Interviewer: The target is penicillin-binding protein activator LpoB, from Ferrovum.

Target sequence: MKPNRTIAWALTAATVGLAACSTLDVGQPPALDKNASWALLPMANYTETPDAGDRVASITESILHQKGGMDLKRYPIKDEKDTFILGNNAKLQQAAMDWASQNRIQYALTGSVQEWRYKTGVDGEPAVSVTFNLVDMTTGKTVWSATGSRTGWSRSSVGSVGQTLIDQLLIPIEYPR

Starting binder sequence: GTVYMKVKLTQDDDGNFTLSLDIIDADGNIVELNYFLPATDDDDETIAFAERAAARVAESMQQ

Predicted structure:
């Protein structure tokens, strides 16, 4: 039985333009093949906001294209079968995974949206929470999963706050394990 | 403003790692990121990945 290990440290950056302590470790190359076939699968919507899953998927697709260098496919949601499946998160997930397997996808990015709203109260601050799962389709194993949350100013849109959160969550994609 | 980031990396009894980043960005927004990194046969590689991920998130906060 391994003992639990906790590594904790705090990074405090001083004022703008000071702490450029970027760790450029040129000796640690990425582990995943960028030329592999990638897929973006639908995002399950666990919020009361209609279409939040599709909005997250669209933002994610744009961010992944900006990273470049990957062959990216997106699960097609286009007919009445898909509309029925959209009402059932478990069936949507299964259909998307079956589709990825049939299309010989090597890495599948899927996930869910837990919050996509303005908080109730005086200021109505935007709040978002998103989960991603990166799956290696050749082994069926999760490479990693990530969950994040972010708030914004009362004048910020949920869309802009969500875009920032998704961009932050997907930072490891450029250099996956 | 000042960016504050607390980084925590833990390992459970099955060898899985969790990387937790608790952030207050320069505008005062609260950001929480949690990565689950399943066990492999190379803990040092997983720790190195977690350290690189935390460093890149910190770098993105400088912009």
């Amino acid at each position: 039985m391994k003992p639990n290990r906790t590594i904790a440290w705090a990074l405090t950056a001083a004022t703008v333009g000071l702490a450029a302590c970027s760790t450029l470790d040129v000796g640690q190359p990425p582990a995943l093949d960028k030329n592999a076939s990638w897929a973006l699968l639908p995002m399950a919507n666990y919020t009361e906001t209609p279409d939040a899953g599709d909005r997250v998927a669209s933002i994610t697709e744009s961010i992944l294209h900006q990273k470049g260098g990957m062959d990216l496919k997106r699960y097609p949601i286009k007919d009445e079968k898909d509309t029925f499946i959209l009402g059932n998160n478990a069936k949507l997930q299964q259909a998307a995974m079956d589709w990825a397997s049939q299309n010989r996808i090597q890495y599948a990015l899927t996930g869910s949206v837990q919050e996509w709203r303005y908080k109730t109260g005086v200021d109505g601050e935007p709040a978002v929470s998103v989960t991603f799962n990166l799956v290696d389709m050749t082994t069926g194993k999760t490479v990693w999963s990530a969950t994040g949350s972010r708030t914004g100013w009362s004048r910020s849109s949920v869309g802009s706050v969500g875009q920032t959160l998704i961009d932050q969550l997907l930072i490891p994609i450029e250099y996956p394990r | 403003g000042t960016v504050y980031m607390k980084v925590k990396l833990t390992q459970d009894d099955d060898g899985n790692f969790t990387l937790s980043l608790d952030i207050i960005d320069a505008d005062g927004n609260i950001v929480e990121l949690n990565y689950f990194l399943p066990a492999t046969d190379d803990d040092d590689e997983t720790i190195a990945f977690a350290e690189r991920a935390a460093a890149r998130v910190a770098e993105s906060m400088q912009q």

Designer: Every structure and binding effect here is inferred by computation rather than measured.

Interviewer: Is N29D, in the binder's third strand, an upgrade?

Designer: Yes, a predicted upgrade. The asparagine only brushes the target from R150 to W153. With aspartate the pose shifts, and the residue settles against R150, T151 and G152, forming a salt bridge with R150. Adding a negative charge beside that arginine, with almost no change in size, probably explains the gain. This candidate becomes the baseline, the design on which further substitutions are made.

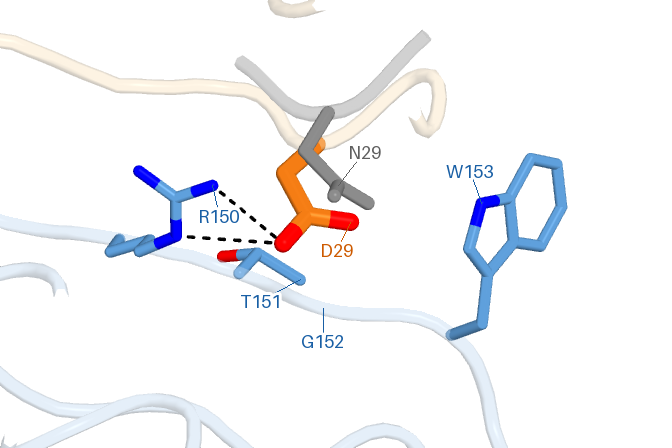
N29D, with the old side chain in gray, the new one in orange, and target residues R150, T151, G152 and W153 in blue. Dashes in these pictures mark polar contacts in a single prediction; some don't hold up in repeat predictions, and the text doesn't count them.

Interviewer: E59T: good idea or bad idea for binding?

Designer: Neither, really. Predicted binding holds steady. This position in the binder's helix makes no lasting target contact as glutamate or threonine, so removing the charge appears to cost nothing. The baseline keeps E59.

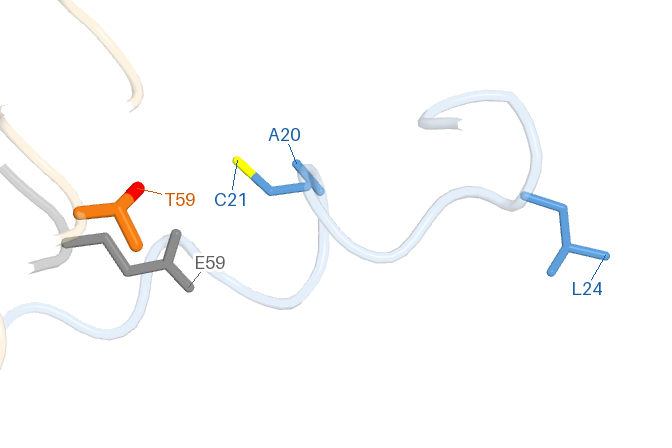
E59T, shown with target residues A20, C21 and L24.

Interviewer: Claim: the F49W candidate and the baseline bind about equally. True or false?

Designer: False; the candidate is predicted to bind better. In the binder's helix, phenylalanine rests on target P172. Tryptophan, in a shifted pose, also reaches target W144, Y175 and R177, and hydrogen-bonds to the Y175 backbone. Its larger ring system offers more surface and an NH donor that phenylalanine lacks. Together these seem to outweigh a lost hydrogen bond from binder Y35 to the target's Q168 backbone. F49W carries forward.

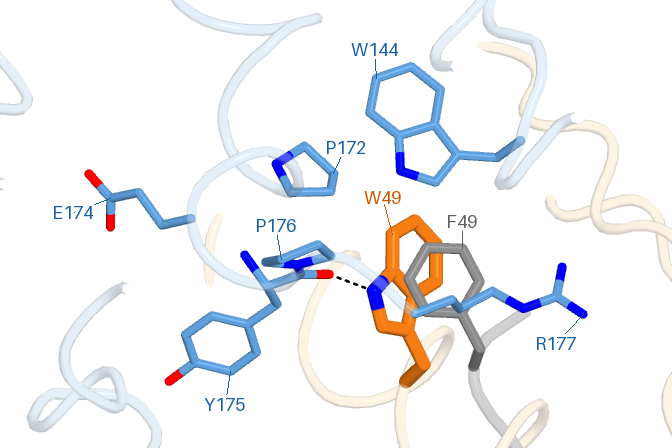
F49W, shown with target residues including W144, P172, Y175 and R177.

Interviewer: Label E51Q as a gain, a loss or neutral for binding.

Designer: Neutral, by prediction. Neither side chain at this helix position engages the target steadily. Next door, binder R52 picks up contacts with target P29 and the G27 backbone, but with no evident benefit. The baseline stands.

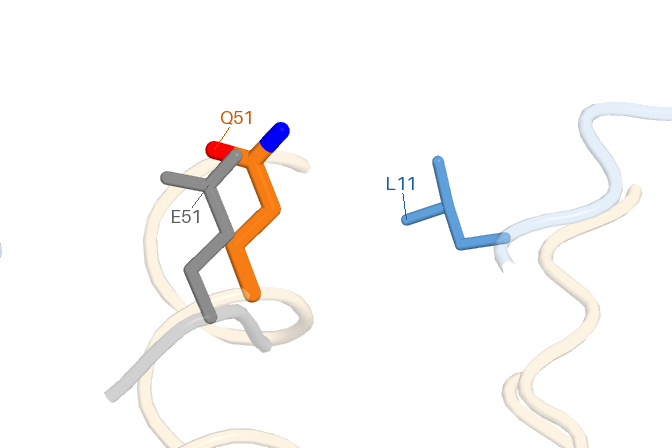
E51Q, shown with target residue L11.

Interviewer: Does the M61E candidate still hold onto the target as well as before?

Designer: Yes, and it is predicted to hold even better. Methionine, near the end of the binder's helix, hardly reaches target Q168. Glutamate hydrogen-bonds to it and forms a salt bridge with target R150, so an acid seems to suit this polar patch. The pose also shifts, with binder Y35 switching its hydrogen bond from the target's L169 backbone to that of Q168, among other changes. M61E joins the baseline.

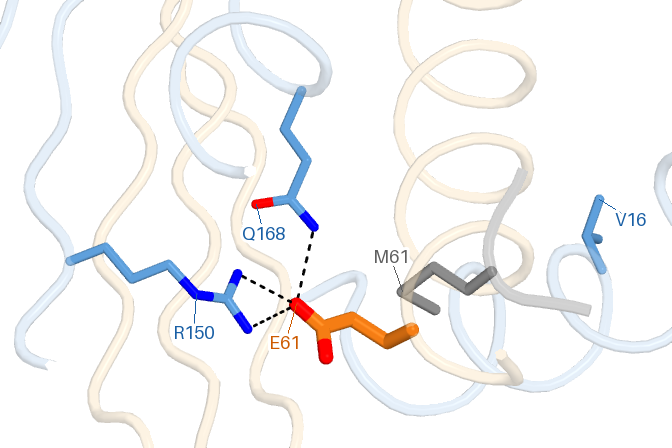
M61E, shown with target residues V16, R150 and Q168.

Interviewer: Is Y4H/E45A an upgrade?

Designer: No, more of a sidegrade in the predictions. In the binder's first strand, Y4 has no steady partner and histidine merely grazes target A13. In the helix, alanine gives up the contact E45 makes with target P29. Both substitutions may matter little, or their effects may cancel. Neither is kept.

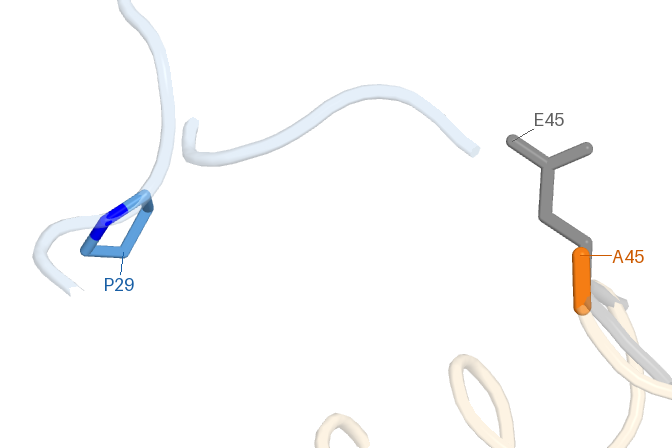
E45A, shown with target residue P29.

Interviewer: And D12Q, good idea or bad?

Designer: Neither; computed binding stays level. Aspartate at this first-strand position has no stable target contact, and glutamine only skims target N4. As the pose shifts, binder V7 gains backbone pairing with target W9 while binder P38 loses touch with target T142, which looks like an even trade. D12 stays.

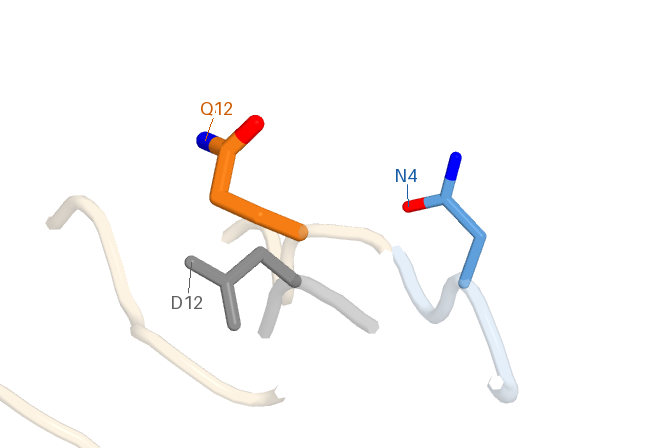
D12Q, shown with target residue N4.

Interviewer: True or false: the N34D candidate binds about as well as the baseline.

Designer: False; it is predicted to bind far worse. Both residues pair the third strand's backbone with target T147. The pose shifts, and binder P38 and E45 lose contact with target T142 and P29, respectively. But D12Q loses those too without harm, so the contacts don't explain the drop. A negative charge may simply be costly here. The baseline keeps N34.

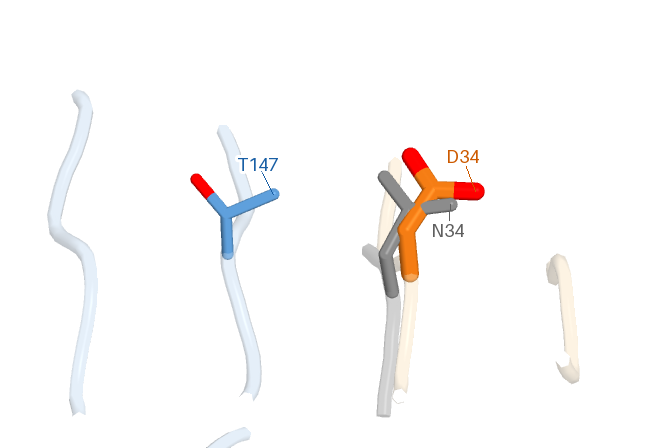
N34D, shown with target residue T147.

Interviewer: How would you label L33K: gain, loss or neutral?

Designer: A large predicted loss. Leucine, in the third strand, lies against Q168 and L169 of a target helix. With lysine no reliable pose emerges, so its contacts can't be described. A plausible reading is that the site needs a nonpolar side chain, since burying a charge means stripping away its water. L33 stays.

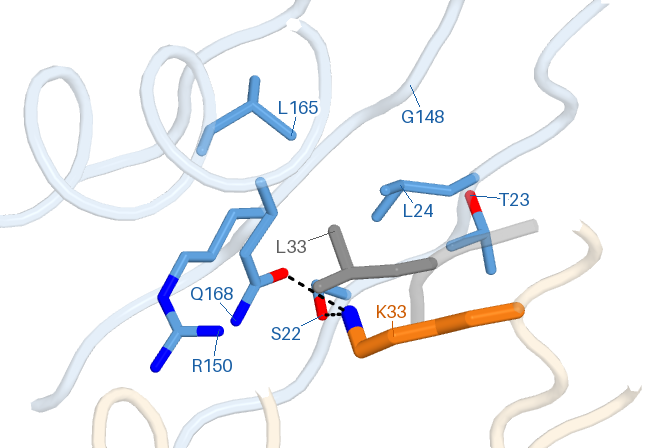
L33K, shown with target residues including G148, R150, L165 and Q168.

Interviewer: With T10K, does the binder hold on as well as before?

Designer: Yes, just as well, as modelled. Threonine in the first strand leans on target T6, whereas lysine, in a shifted pose, only brushes target R5 and T6. The threonine contact apparently contributes little. The baseline is unchanged.

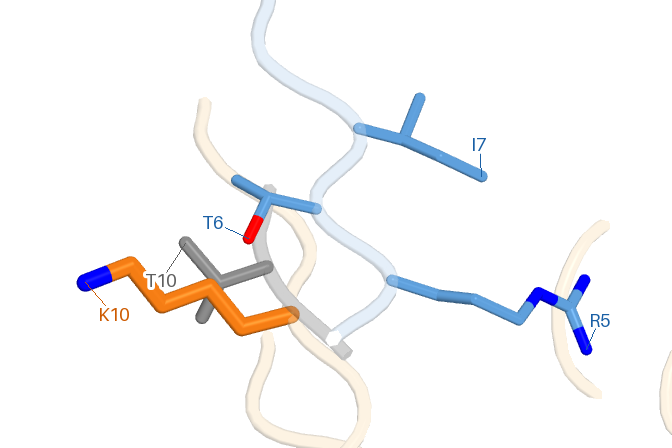
T10K, shown with target residues R5, T6 and I7.

Interviewer: Would R52K be an upgrade?

Designer: No, a predicted sidegrade. Arginine reaches from the binder's helix to target L24 and Q28. Lysine keeps the charge but only grazes target Y175. The pose shifts and binder W49 and R56 gain contacts with Y175, perhaps making up the difference. The substitution is set aside.

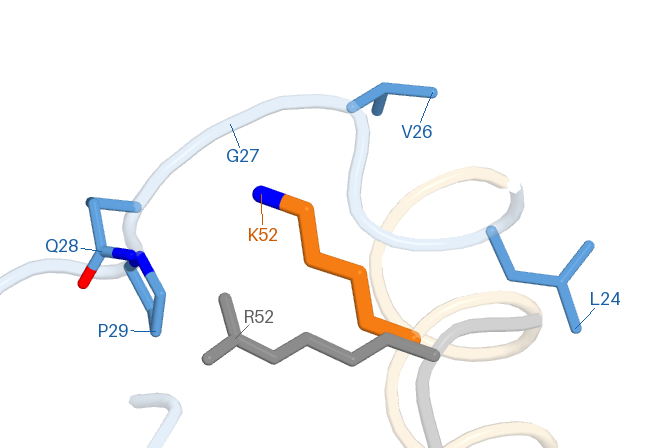
R52K, shown with target residues L24, V26, G27, Q28 and P29.

Interviewer: R52N/A53I: good idea or bad idea?

Designer: Good idea; predicted affinity rises. At helix position 52, arginine's contacts with target L24 and Q28 give way to asparagine's faint ones with V26 and Y175. At 53, alanine scarcely reaches target I171, while isoleucine nestles against I171 and P172, a nonpolar surface that plausibly suits a larger hydrophobic side chain. The pose shifts too: binder F36 gains packing against target S145, and binder R56 loses a salt bridge with target E174. This comparison can't divide the credit, and both substitutions enter the baseline.

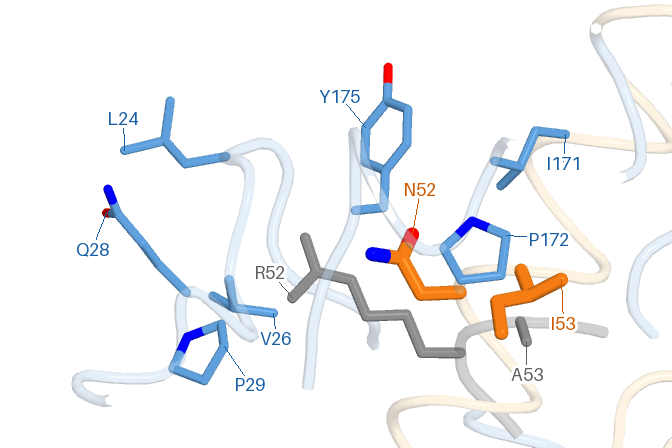
R52N/A53I, shown with target residues including L24, Q28, I171, P172 and Y175.

Interviewer: Claim: the V7Y candidate and the baseline bind about equally. True or false?

Designer: True, about equally in the predictions. Valine in the first strand touches target W9, while tyrosine finds no steady partner. The salt bridge from binder D29 to target R150 also disappears, and the contacts don't show why these losses are tolerated. V7 stays.

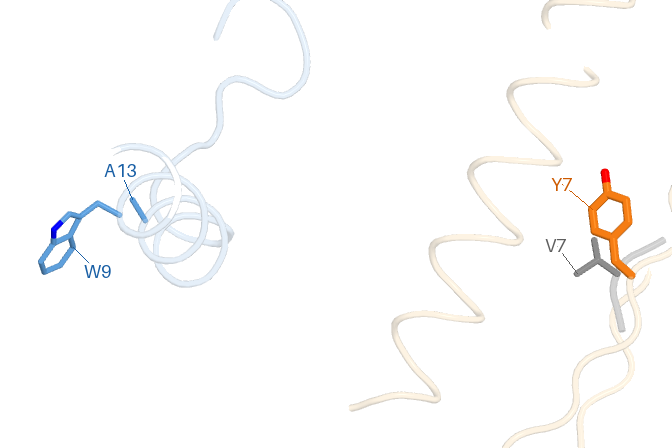
V7Y, shown with target residues W9 and A13.

Interviewer: Gain, loss or neutral for E51I/N52R?

Designer: Neutral for computed binding. Helix position 51 lacks a lasting target contact either way. At 52, restoring arginine turns a light touch on target Y175 into firmer packing, and binder R56 regains its salt bridge with target E174. That the earlier gain survives without N52 points toward I53 as its source, though the accompanying E51I prevents a clean test. The baseline stands.

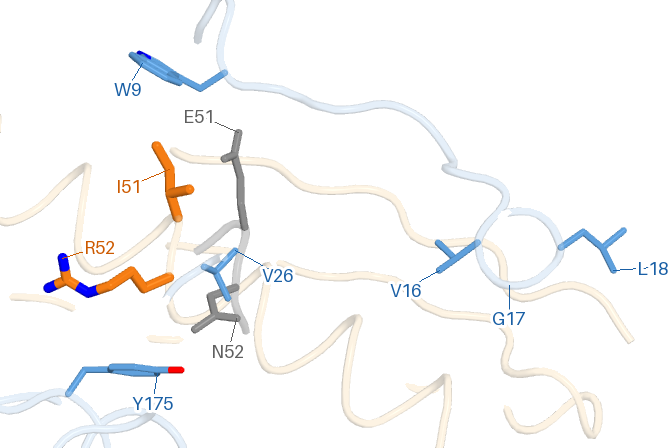
E51I/N52R, shown with target residues including W9, V26 and Y175.

Interviewer: Does the E51K candidate hold onto the target as well as the baseline?

Designer: Yes, it is expected to hold just as well. Neither glutamate nor lysine engages the target steadily, which probably explains why even a charge reversal is tolerated here. The salt bridge from binder R56 to target E174 appears again, without clear benefit. E51 stays.

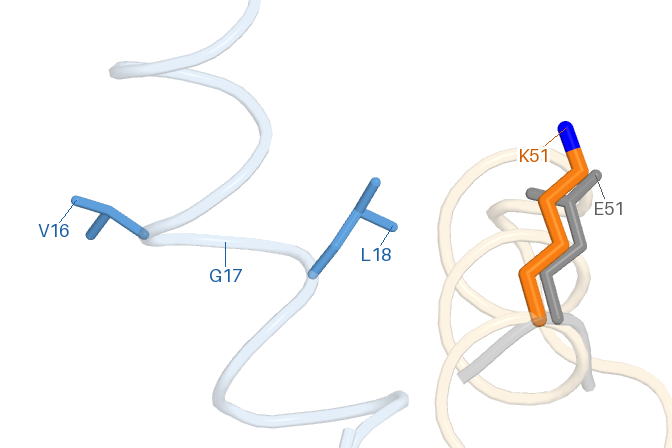
E51K, shown with target residues V16, G17 and L18.

Interviewer: Is F36A/T46I an upgrade?

Designer: No, a predicted downgrade. Binder F36, in the third strand, rests against target S145 and pairs with its backbone. Alanine instead pairs with target V26 and touches G27 and Q28. In the helix, T46 has a faint contact with target R177 that isoleucine lacks. The pose shifts, with binder D29 leaving target R150, T151 and G152, and binder I30 pairing with target S22. The strand seems to take a different partner, though neither substitution can be blamed alone. Both are dropped.

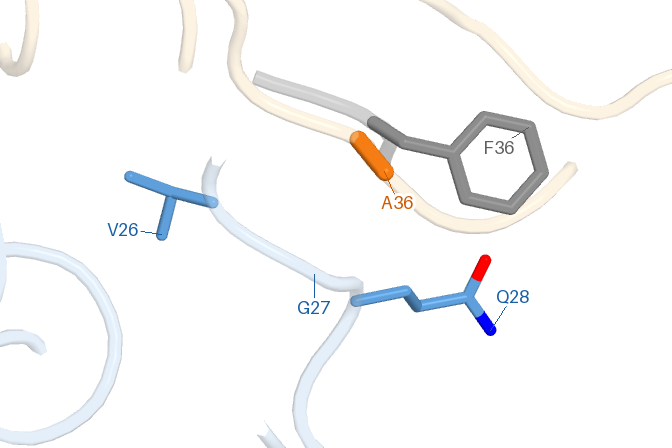
F36A, with the old binder laid onto the new pose, shown with target residues V26, G27 and Q28.

Interviewer: Which design comes out best overall?

Designer: The one carrying N29D/F49W/R52N/A53I/M61E. It is predicted to bind far better than the start, and its interface is modelled with confidence.

Final binder sequence: GTVYMKVKLTQDDDGNFTLSLDIIDADGDIVELNYFLPATDDDDETIAWAENIAARVAESEQQ

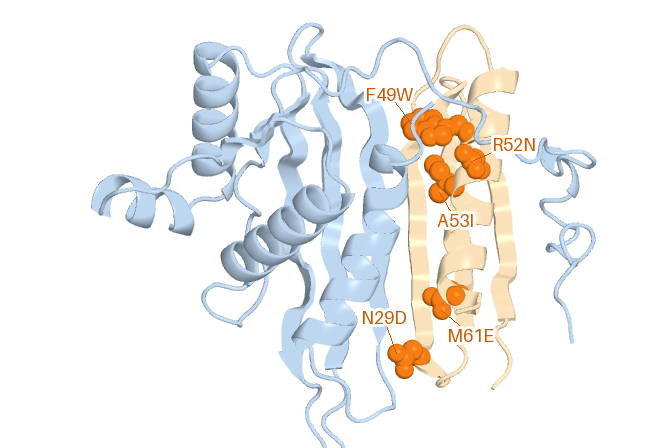
The whole final complex, with the target in pale blue, the binder in pale orange and the side chains that differ from the start as orange spheres.

Interviewer: So what does this target want from a binder?

Designer: The predictions favor a paired strand supported by a helix. Binder I30, E32, N34 and F36 pair their backbones with target T151, S149, T147 and S145. Between them, binder L33 and Y35 lay a nonpolar side chain and an aromatic ring against the target around L169.

They also favor acids around target R150, supplied by binder D25, D29 and E61, with E61 bonding to target Q168 as well. On the binder's helix, they prefer a large aromatic hydrogen-bond donor at 49, beside target W144 and Y175, and probably a bulky hydrophobic residue at 53, against target I171 and P172. Binder positions 7, 10, 12, 51 and 59 tolerate the substitutions tried but gain nothing from them.

What the predictions disfavor is charge in the middle of the paired strand, whether lysine at 33 or aspartate at 34, along with the F36A/T46I combination.